# Nanobody substitutions at the surface of a DUF6966 domain

The target is a DUF6966 domain-containing protein from Gammaproteobacteria, and the sequence used here may represent a single domain of it. The binding site combines helical surface with adjoining loops, one of them rich in glycine.

Target sequence: MELNEAIQSFNKLLSKHGVKGMKLSDVRTASSARTVLSKFGGMGSINDIYICTANGHNIKPEQEAAANAELHELLECIYQHCKDRSK

Starting nanobody (VHH) sequence: ELQLVESGGGLVQAGGSLTVSCAASGDLGFVMGMGWSRQAPGKERELVAEIFGFFGIKYADTVKGRFTISRDNAKNTLYLQMNSLKPEDTAMYYCAAQLFRGGEYYYHWGQGTQVTVSG

Predicted complex (target, then binder):
């Protein structure tokens, strides 16, 4: 999956489920890749997003596992490609 | 690399309280959640509590209402506050980080901290 395709899919997934406060812009330069990378880290970072009914998101409990697996696949793709491009 | 260091274990009387801590450091870029598991002698390791994102908290039925998982994001430190302790809570308590990498979920474990509840 291409980096900007993964970014667009990430934004759509969050929008679909009513997850607010995070949206990524397309990456076209090493500098913009580093900006995206700076959002990754540990507790409280972009890694820490979890789509669930308890967080007030538009999702049913039985759908949570699949949605978060999709989220984590997209985040891994974005993280890895931004690392490659930030060089 | 990811490192998890547990502390705060000890001996406590039944009905008492104890807080265990887990300091996380190193490469946190793939960490998607954290939690606590425990293993008593001769038993399988069991999930105690886990936290995903802001409000994705889950507890084992055996500890609900007695244990509270929390975290300090600035310190990358996970806590387990244990109240109303019972001898059955005696176990090695392990901090766990759930990673997503290569399309698969993995757990990374600390070395554990011993909690002993005397009756």
């Amino acid at each position: 999956m291409e980096l900007n395709e993964a970014i667009q899919s990430f934004n759509k997934l969050l929008s679909k489920h009513g997850v607010k406060g995070m949206k990524l812009s397309d990456v076209r330069t090493a500098s913009s890749a580093r900006t995206v990378l700076s959002k990754f880290g540990g507790m409280g970072s972009i890694n820490d997003i979890y789509i669930c009914t308890a967080n007030g998101h538009n999702i049913k409990p039985e759908q949570e596992a699949a949605a978060n697996a999709e989220l984590h696949e997209l985040l891994e793709c974005i993280y890895q490609h931004c690392k490659d491009r930030s060089k | 690399e990811l490192q998890l260091v547990e502390s705060g274990g000890g001996l406590v009387q039944a009905g008492g309280s104890l807080t265990v801590s887990c300091a996380a450091s190193g490469d946190l870029g793939f960490v998607m959640g954290m939690g606590w598991s425990r293993q008593a002698p001769g038993k399988e390791r069991e999930l105690v509590a886990e936290i995903f994102g802001f409000f994705g908290i889950k507890y084992a039925d055996t500890v609900k209402g007695r244990f509270t998982i929390s975290r300090d994001n600035a310190k990358n430190t996970l806590y387990l506050q244990m109240n109303s302790l019972k001898p059955e809570d005696t176990a090695m308590y392990y901090c766990a980080a759930q990673l997503f990498r290569g399309g698969e979920y993995y757990y990374h474990w600390g070395q554990g901290t011993q909690v002993t509840v005397s009756g």

All structures are predicted, and every binding outcome is computed from them rather than measured. Residues are numbered sequentially along each chain, not by an antibody scheme.

In the starting model, the binder's first complementarity-determining region (CDR1) spans the target from Gly41 and Asn47 to His72 and Tyr79. CDR2 meets target Tyr50 and Asn55, CDR3 lies along the helix bearing His72, Glu73 and Glu76, and the framework reaches target Met43 and Asp48. Each round modifies the best design so far and is judged against it.

## CDR3 and the neighbouring loops

In round 1, with F100G, predicted binding weakens. Binder Phe100, in CDR3, rests against target His72, Glu73 and Glu76, whereas the glycine variant cannot be placed reliably on the target. Glycine removes the ring and frees the backbone, so lost packing and a looser loop are both plausible causes. The starting design is retained.

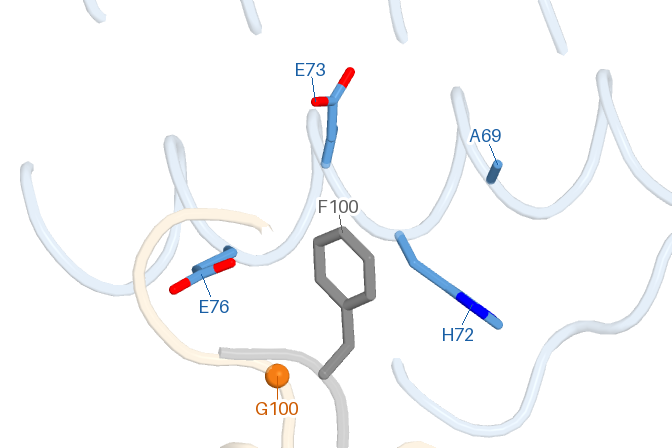
F100G is shown with the old side chain in gray, the new residue in orange, and target Ala69, His72, Glu73 and Glu76 in blue. Dashes in these pictures mark polar contacts in a single prediction; the text counts only contacts that most of the models share.

In round 2, F100R leaves predicted binding basically where it was. Arginine still lies against target His72 and Glu73, and forms a salt bridge with Glu76 in place of the ring's packing. Elsewhere, binder Asp27 gains a salt bridge to target Lys83, and binder Met32 trades contact with target Asn47 for Leu75. A long, positive side chain appears to be an adequate stand-in for the ring on this acidic patch, but the substitution is not kept.

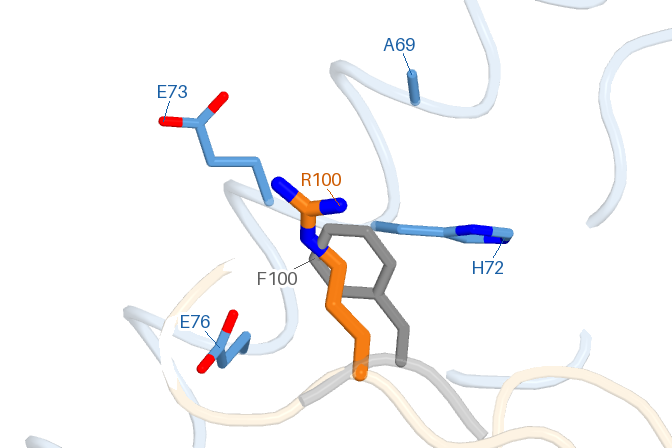
F100R is shown beside target Ala69, His72, Glu73 and Glu76.

For the M32Q and Y105W variant of round 3, the interface is predicted to bind worse. Beforehand, Met32 in CDR1 contacts target Asn47 and His72, while Tyr105 in CDR3 both packs against His72 and hydrogen-bonds to it. The variant has no dependable pose. Glutamine adds polarity, and tryptophan replaces the phenol with a bulkier ring, but their effects cannot be separated. Both are discarded.

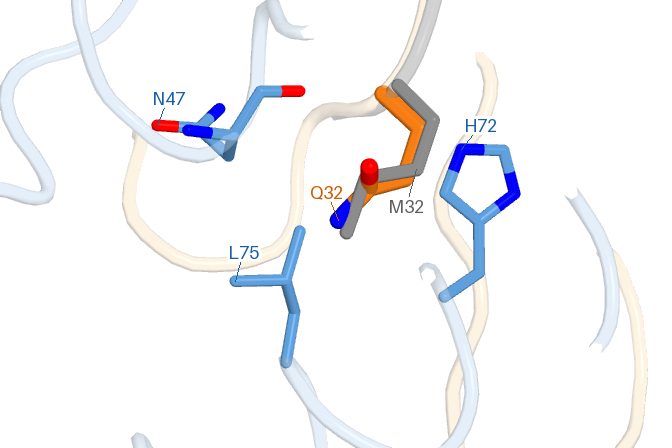
M32Q is shown with target Asn47, His72 and Leu75.

If the binder carries G56S, as in round 4, it is expected to bind about as strongly. Gly56 in CDR2 only grazes target Asn55, which may explain why a small side chain makes little difference. The variant's placement is uncertain, however, so this reading is tentative. Glycine stays.

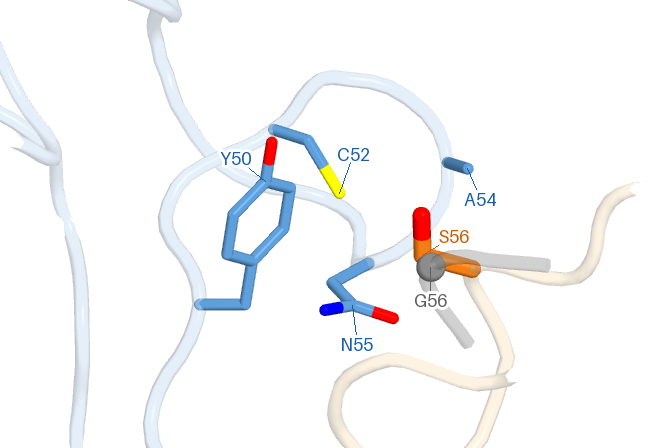
G56S is shown near target Tyr50, Cys52, Ala54 and Asn55.

With F100Y in place in round 5, predicted binding rises. Tyrosine preserves the ring's contact with target His72 and Glu73 but gives up packing against Glu76, while binder Phe52 in CDR2 gains a backbone hydrogen bond to target Asn55. A ring with a polar tip may suit this charged surface, although the benefit could also come from the adjustment at CDR2. The F100Y variant becomes the best design so far.

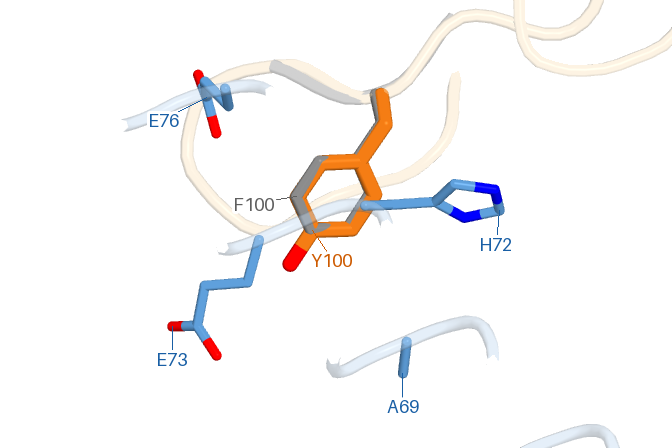
F100Y is shown against target Ala69, His72, Glu73 and Glu76.

In round 6, with G102Y, modelled binding holds steady. This CDR3 position hydrogen-bonds to target Glu76 through its backbone both before and after, and the added ring finds no packing partner on the target. Binder Asp27 gains a hydrogen bond to target Tyr79, and binder Arg101 a salt bridge to Glu76, yet these bring no clear net benefit. The substitution is not carried forward.

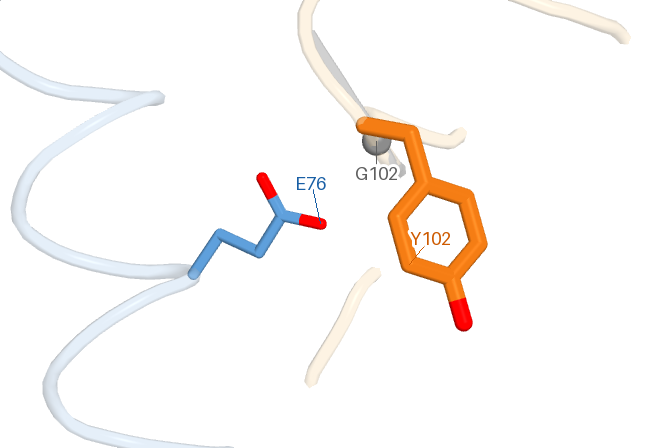
G102Y is shown with target Glu76.

## The CDR1 and CDR2 contacts

In round 7, D27N pushes predicted binding downward. Asp27 in CDR1 makes only glancing contact with target Tyr79, and asparagine makes no persistent contact with the target, although binder Tyr100 gains a hydrogen bond to target Glu73. These contacts do not explain the decline. Because the two side chains are similar in size, the lost negative charge is a possible cause. Asp27 is retained.

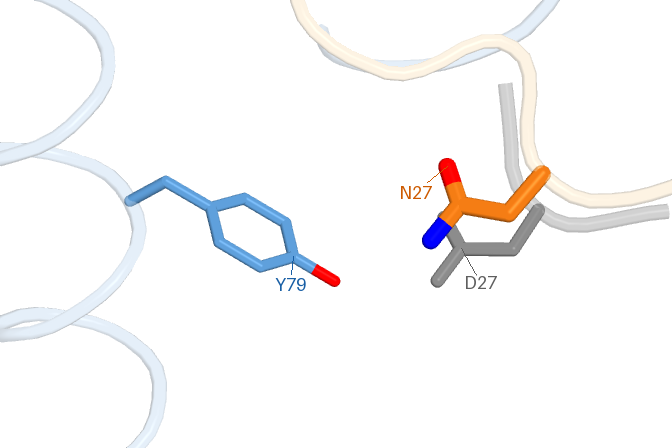
D27N is shown near target Tyr79.

For the L28T variant of round 8, the modelled interface binds far worse. Leu28 in CDR1 lies over target Gly41 and Gly42, and its backbone hydrogen-bonds to target Asn47. With threonine, no reliable binding arrangement emerges. Glycines leave the target's backbone exposed for close packing, and the shorter, more polar threonine probably covers it poorly. The substitution is dropped.

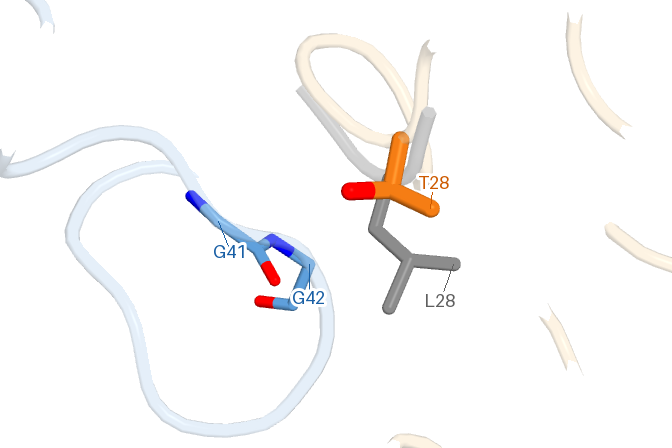
L28T is shown beside target Gly41 and Gly42.

If the binder instead carries L28H, as in round 9, it is predicted to bind far less strongly. Leucine's seat on target Gly41 and Gly42 again gives way to an uncertain pose. Histidine is closer to leucine in size, but flat and polar. Taken with the threonine result, this suggests that the patch needs leucine's nonpolar character or shape as well as its bulk. Leu28 stays.

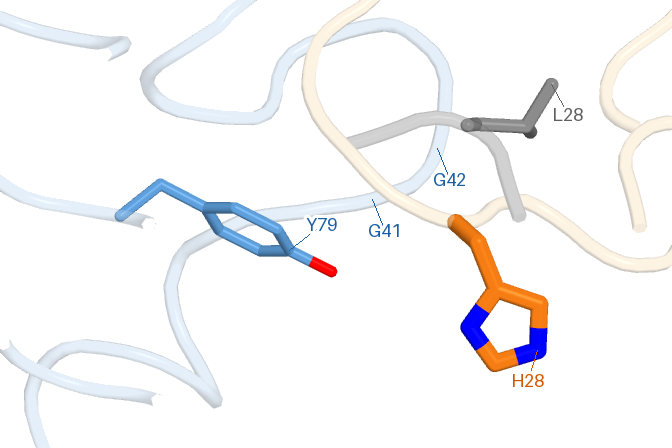
L28H is laid onto the earlier design's pose, with target Gly41, Gly42 and Tyr79.

With V31I and F55D in place in round 10, predicted binding falls sharply. In the best design so far, Val31 in CDR1 makes a backbone hydrogen bond to target Asn47. Phe55 in CDR2 packs against target Ala54 and makes a backbone hydrogen bond to target Asn55. The variant cannot be positioned with confidence, and this round alone cannot apportion the loss between added bulk and added charge. Neither substitution is kept.

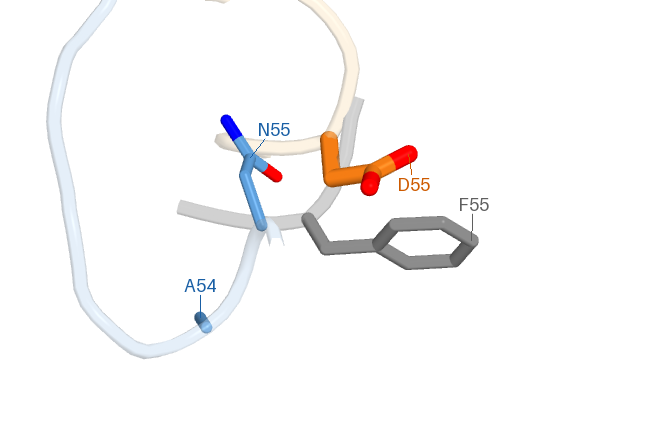
F55D, one of the paired substitutions, is shown with target Ala54 and Asn55.

In round 11, with F55D alone, computed binding weakens greatly. The ring that covered target Ala54 is gone, and the pose is again unresolved. Aspartate offers little nonpolar surface and is costly to remove from water, which probably makes it a poor neighbour for alanine's methyl group. F55D is therefore sufficient for a large predicted loss and is rejected, while the effect of V31I alone remains unknown.

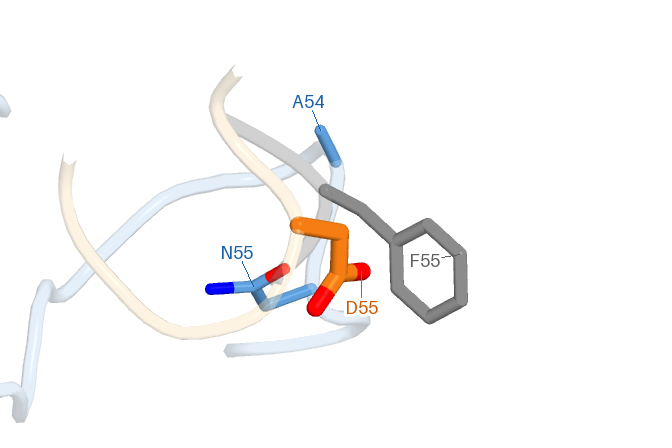
F55D alone is shown with target Ala54 and Asn55.

In round 12, D27L drives predicted binding steeply downward. The light contact between binder Asp27 and target Tyr79 hardly accounts for this, and the leucine variant yields no trustworthy pose to inspect. Asparagine and leucine both remove the charge, and leucine also removes side-chain hydrogen bonding, so aspartate may contribute through electrostatics or by supporting the shape of CDR1. The F100Y variant remains the best design so far.

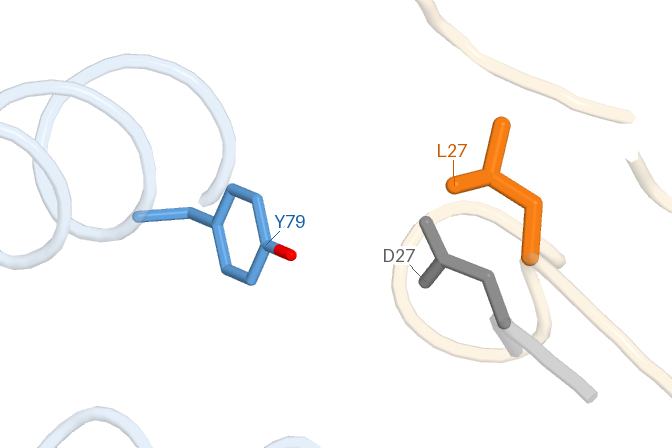
D27L is shown near target Tyr79.

## The helical surface around target His72

For the Y100N variant of round 13, the interface is predicted to bind far worse. Binder Tyr100 lies across target His72 and Glu73, while the asparagine variant has no well-defined placement. Glycine and asparagine both fare poorly here, whereas phenylalanine, tyrosine and arginine are accommodated. The likely requirement is a side chain large enough to reach and cover the helix. Asparagine is not adopted.

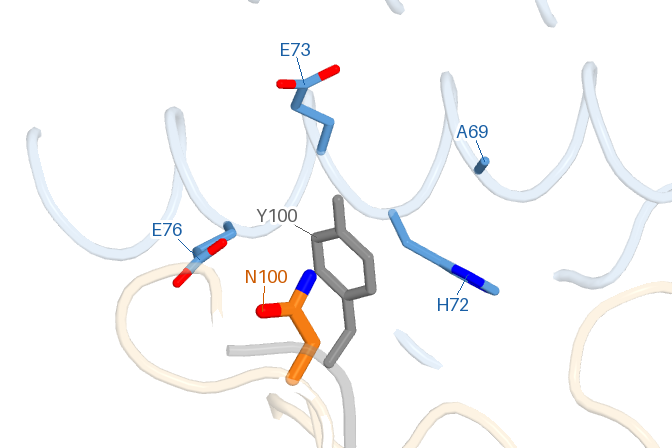
Y100N is laid onto the earlier design's pose, with target Ala69, His72, Glu73 and Glu76.

If the binder receives M32T and Y100F, as in round 14, it is expected to bind more strongly. Thr32 in CDR1 keeps methionine's contact with target His72 but loses that with Asn47. Phe100 contacts target His72 and Glu73 and regains packing against Glu76. Both substitutions enter the best design so far.

Because Y100F restores the original residue, this design differs from the start only by M32T, yet it outranks a variant that already surpassed the start. That comparison supports a predicted benefit from threonine, perhaps because a compact, less flexible side chain fits well beside target His72. Whether phenylalanine or tyrosine is the better partner for Thr32 is untested.

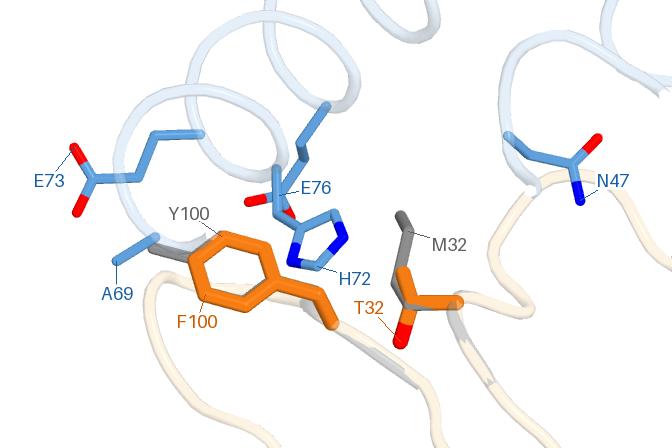
M32T and Y100F are shown with target Asn47, Ala69, His72, Glu73 and Glu76.

## The patches around target Asn55 and Tyr79

With F55G in place in round 15, predicted binding falls. Glycine preserves the backbone hydrogen bond from this CDR2 position to target Asn55 but loses the packing against Ala54. The ring thus appears to contribute in its own right, and the larger loss with aspartate may reflect an additional penalty for charge. Binder Phe55 is retained.

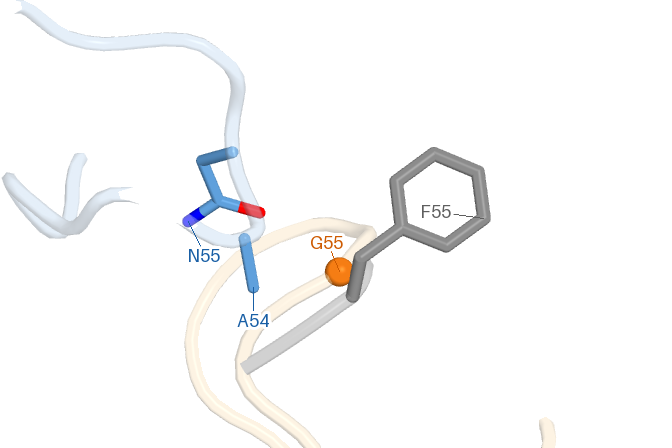
F55G is shown beside target Ala54 and Asn55.

In round 16, with G29A, modelled binding improves. In the best design so far, Gly29 in CDR1 only brushes target Phe40 and Asn47. Alanine instead packs against target Tyr79, and binder framework residue Asn73 gains contact with target Gly44. The methyl group probably fills a small space beside the aromatic ring and may also steady the loop. G29A is carried forward.

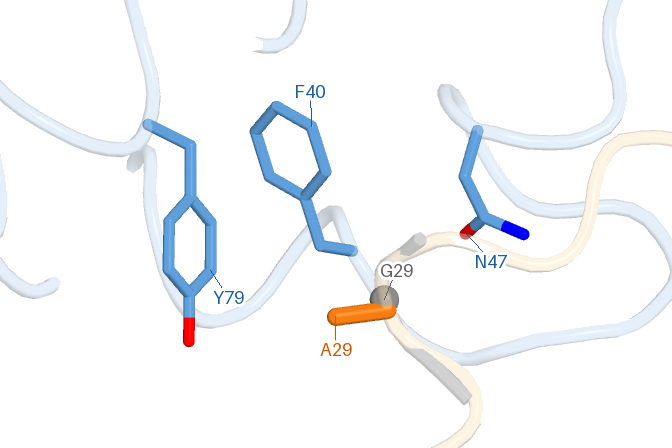
G29A is shown with target Phe40, Asn47 and Tyr79.

In round 17, F54P pushes predicted binding upward. Despite its size, Phe54 in CDR2 scarcely reaches target Asn55, whereas proline sits against it. In the framework, binder Asn73 loses its packing against target Gly44, as does binder Asn76 against target Met43. Proline restricts the backbone, so a closer local fit and a more ordered CDR2 may outweigh those losses. The substitution is kept.

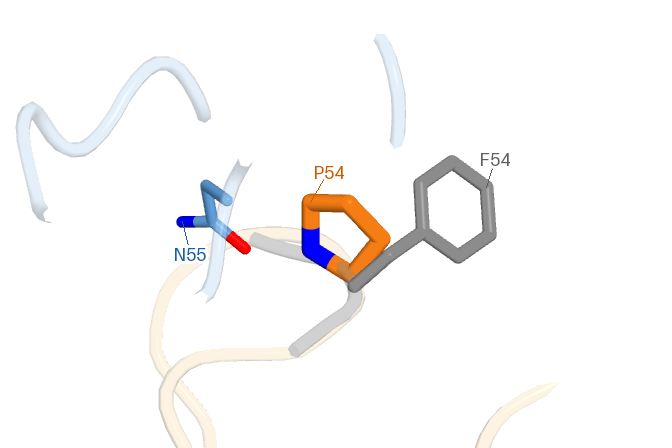
F54P is shown beside target Asn55.

## The whole interface

The best design overall carries G29A, M32T and F54P. It is predicted to bind far better than the start, and its interface is modelled with confidence.

Final nanobody sequence: ELQLVESGGGLVQAGGSLTVSCAASGDLAFVTGMGWSRQAPGKERELVAEIFGPFGIKYADTVKGRFTISRDNAKNTLYLQMNSLKPEDTAMYYCAAQLFRGGEYYYHWGQGTQVTVSG

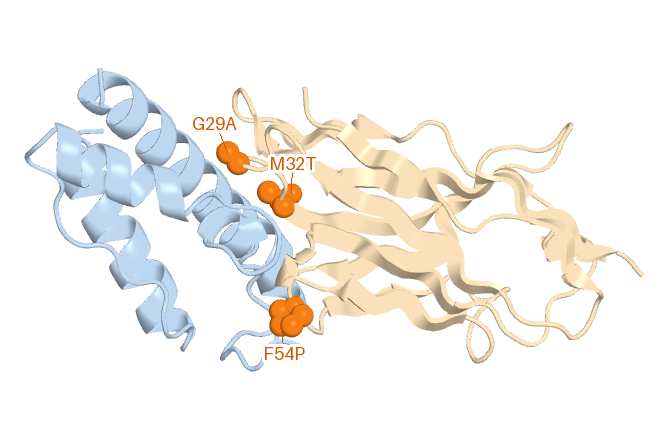
The final complex is shown with the target in pale blue, the binder in pale orange, and the side chains that differ from the start as orange spheres.

## What the target favors in a binder

Along the target helix, the predictions favor a large side chain at binder position 100, covering target His72 and Glu73. Aromatic rings serve well and arginine is tolerated. Binder Thr32 and Tyr105 also meet His72, while the backbones of binder Gly102 and Gly103 hydrogen-bond to target Glu76.

In CDR1, they favor nonpolar Leu28 over the target's glycine-rich loop, a small methyl group at position 29 against target Tyr79, and aspartate at position 27 despite its sparse contact. In CDR2, they favor compact Pro54 against target Asn55 and aromatic Phe55 against target Ala54. Backbone hydrogen bonds tie these loops to target Asn47 and Asn55, respectively.

Other modelled contacts are untested by substitution. Binder Phe30 meets target Glu76 and Tyr79, and binder Phe52 meets target Tyr50. Binder Met34, Arg71, Asn73 and Asn76 gather around target Met43, with Arg71 also forming a salt bridge to target Asp48.

The predictions argue against short side chains at binder position 100, polar replacements for Leu28, neutral replacements for Asp27, and removal of the Phe55 ring, especially in exchange for a negative charge. Overall, they favor preserving the large packing residues and fitting compact side chains around them.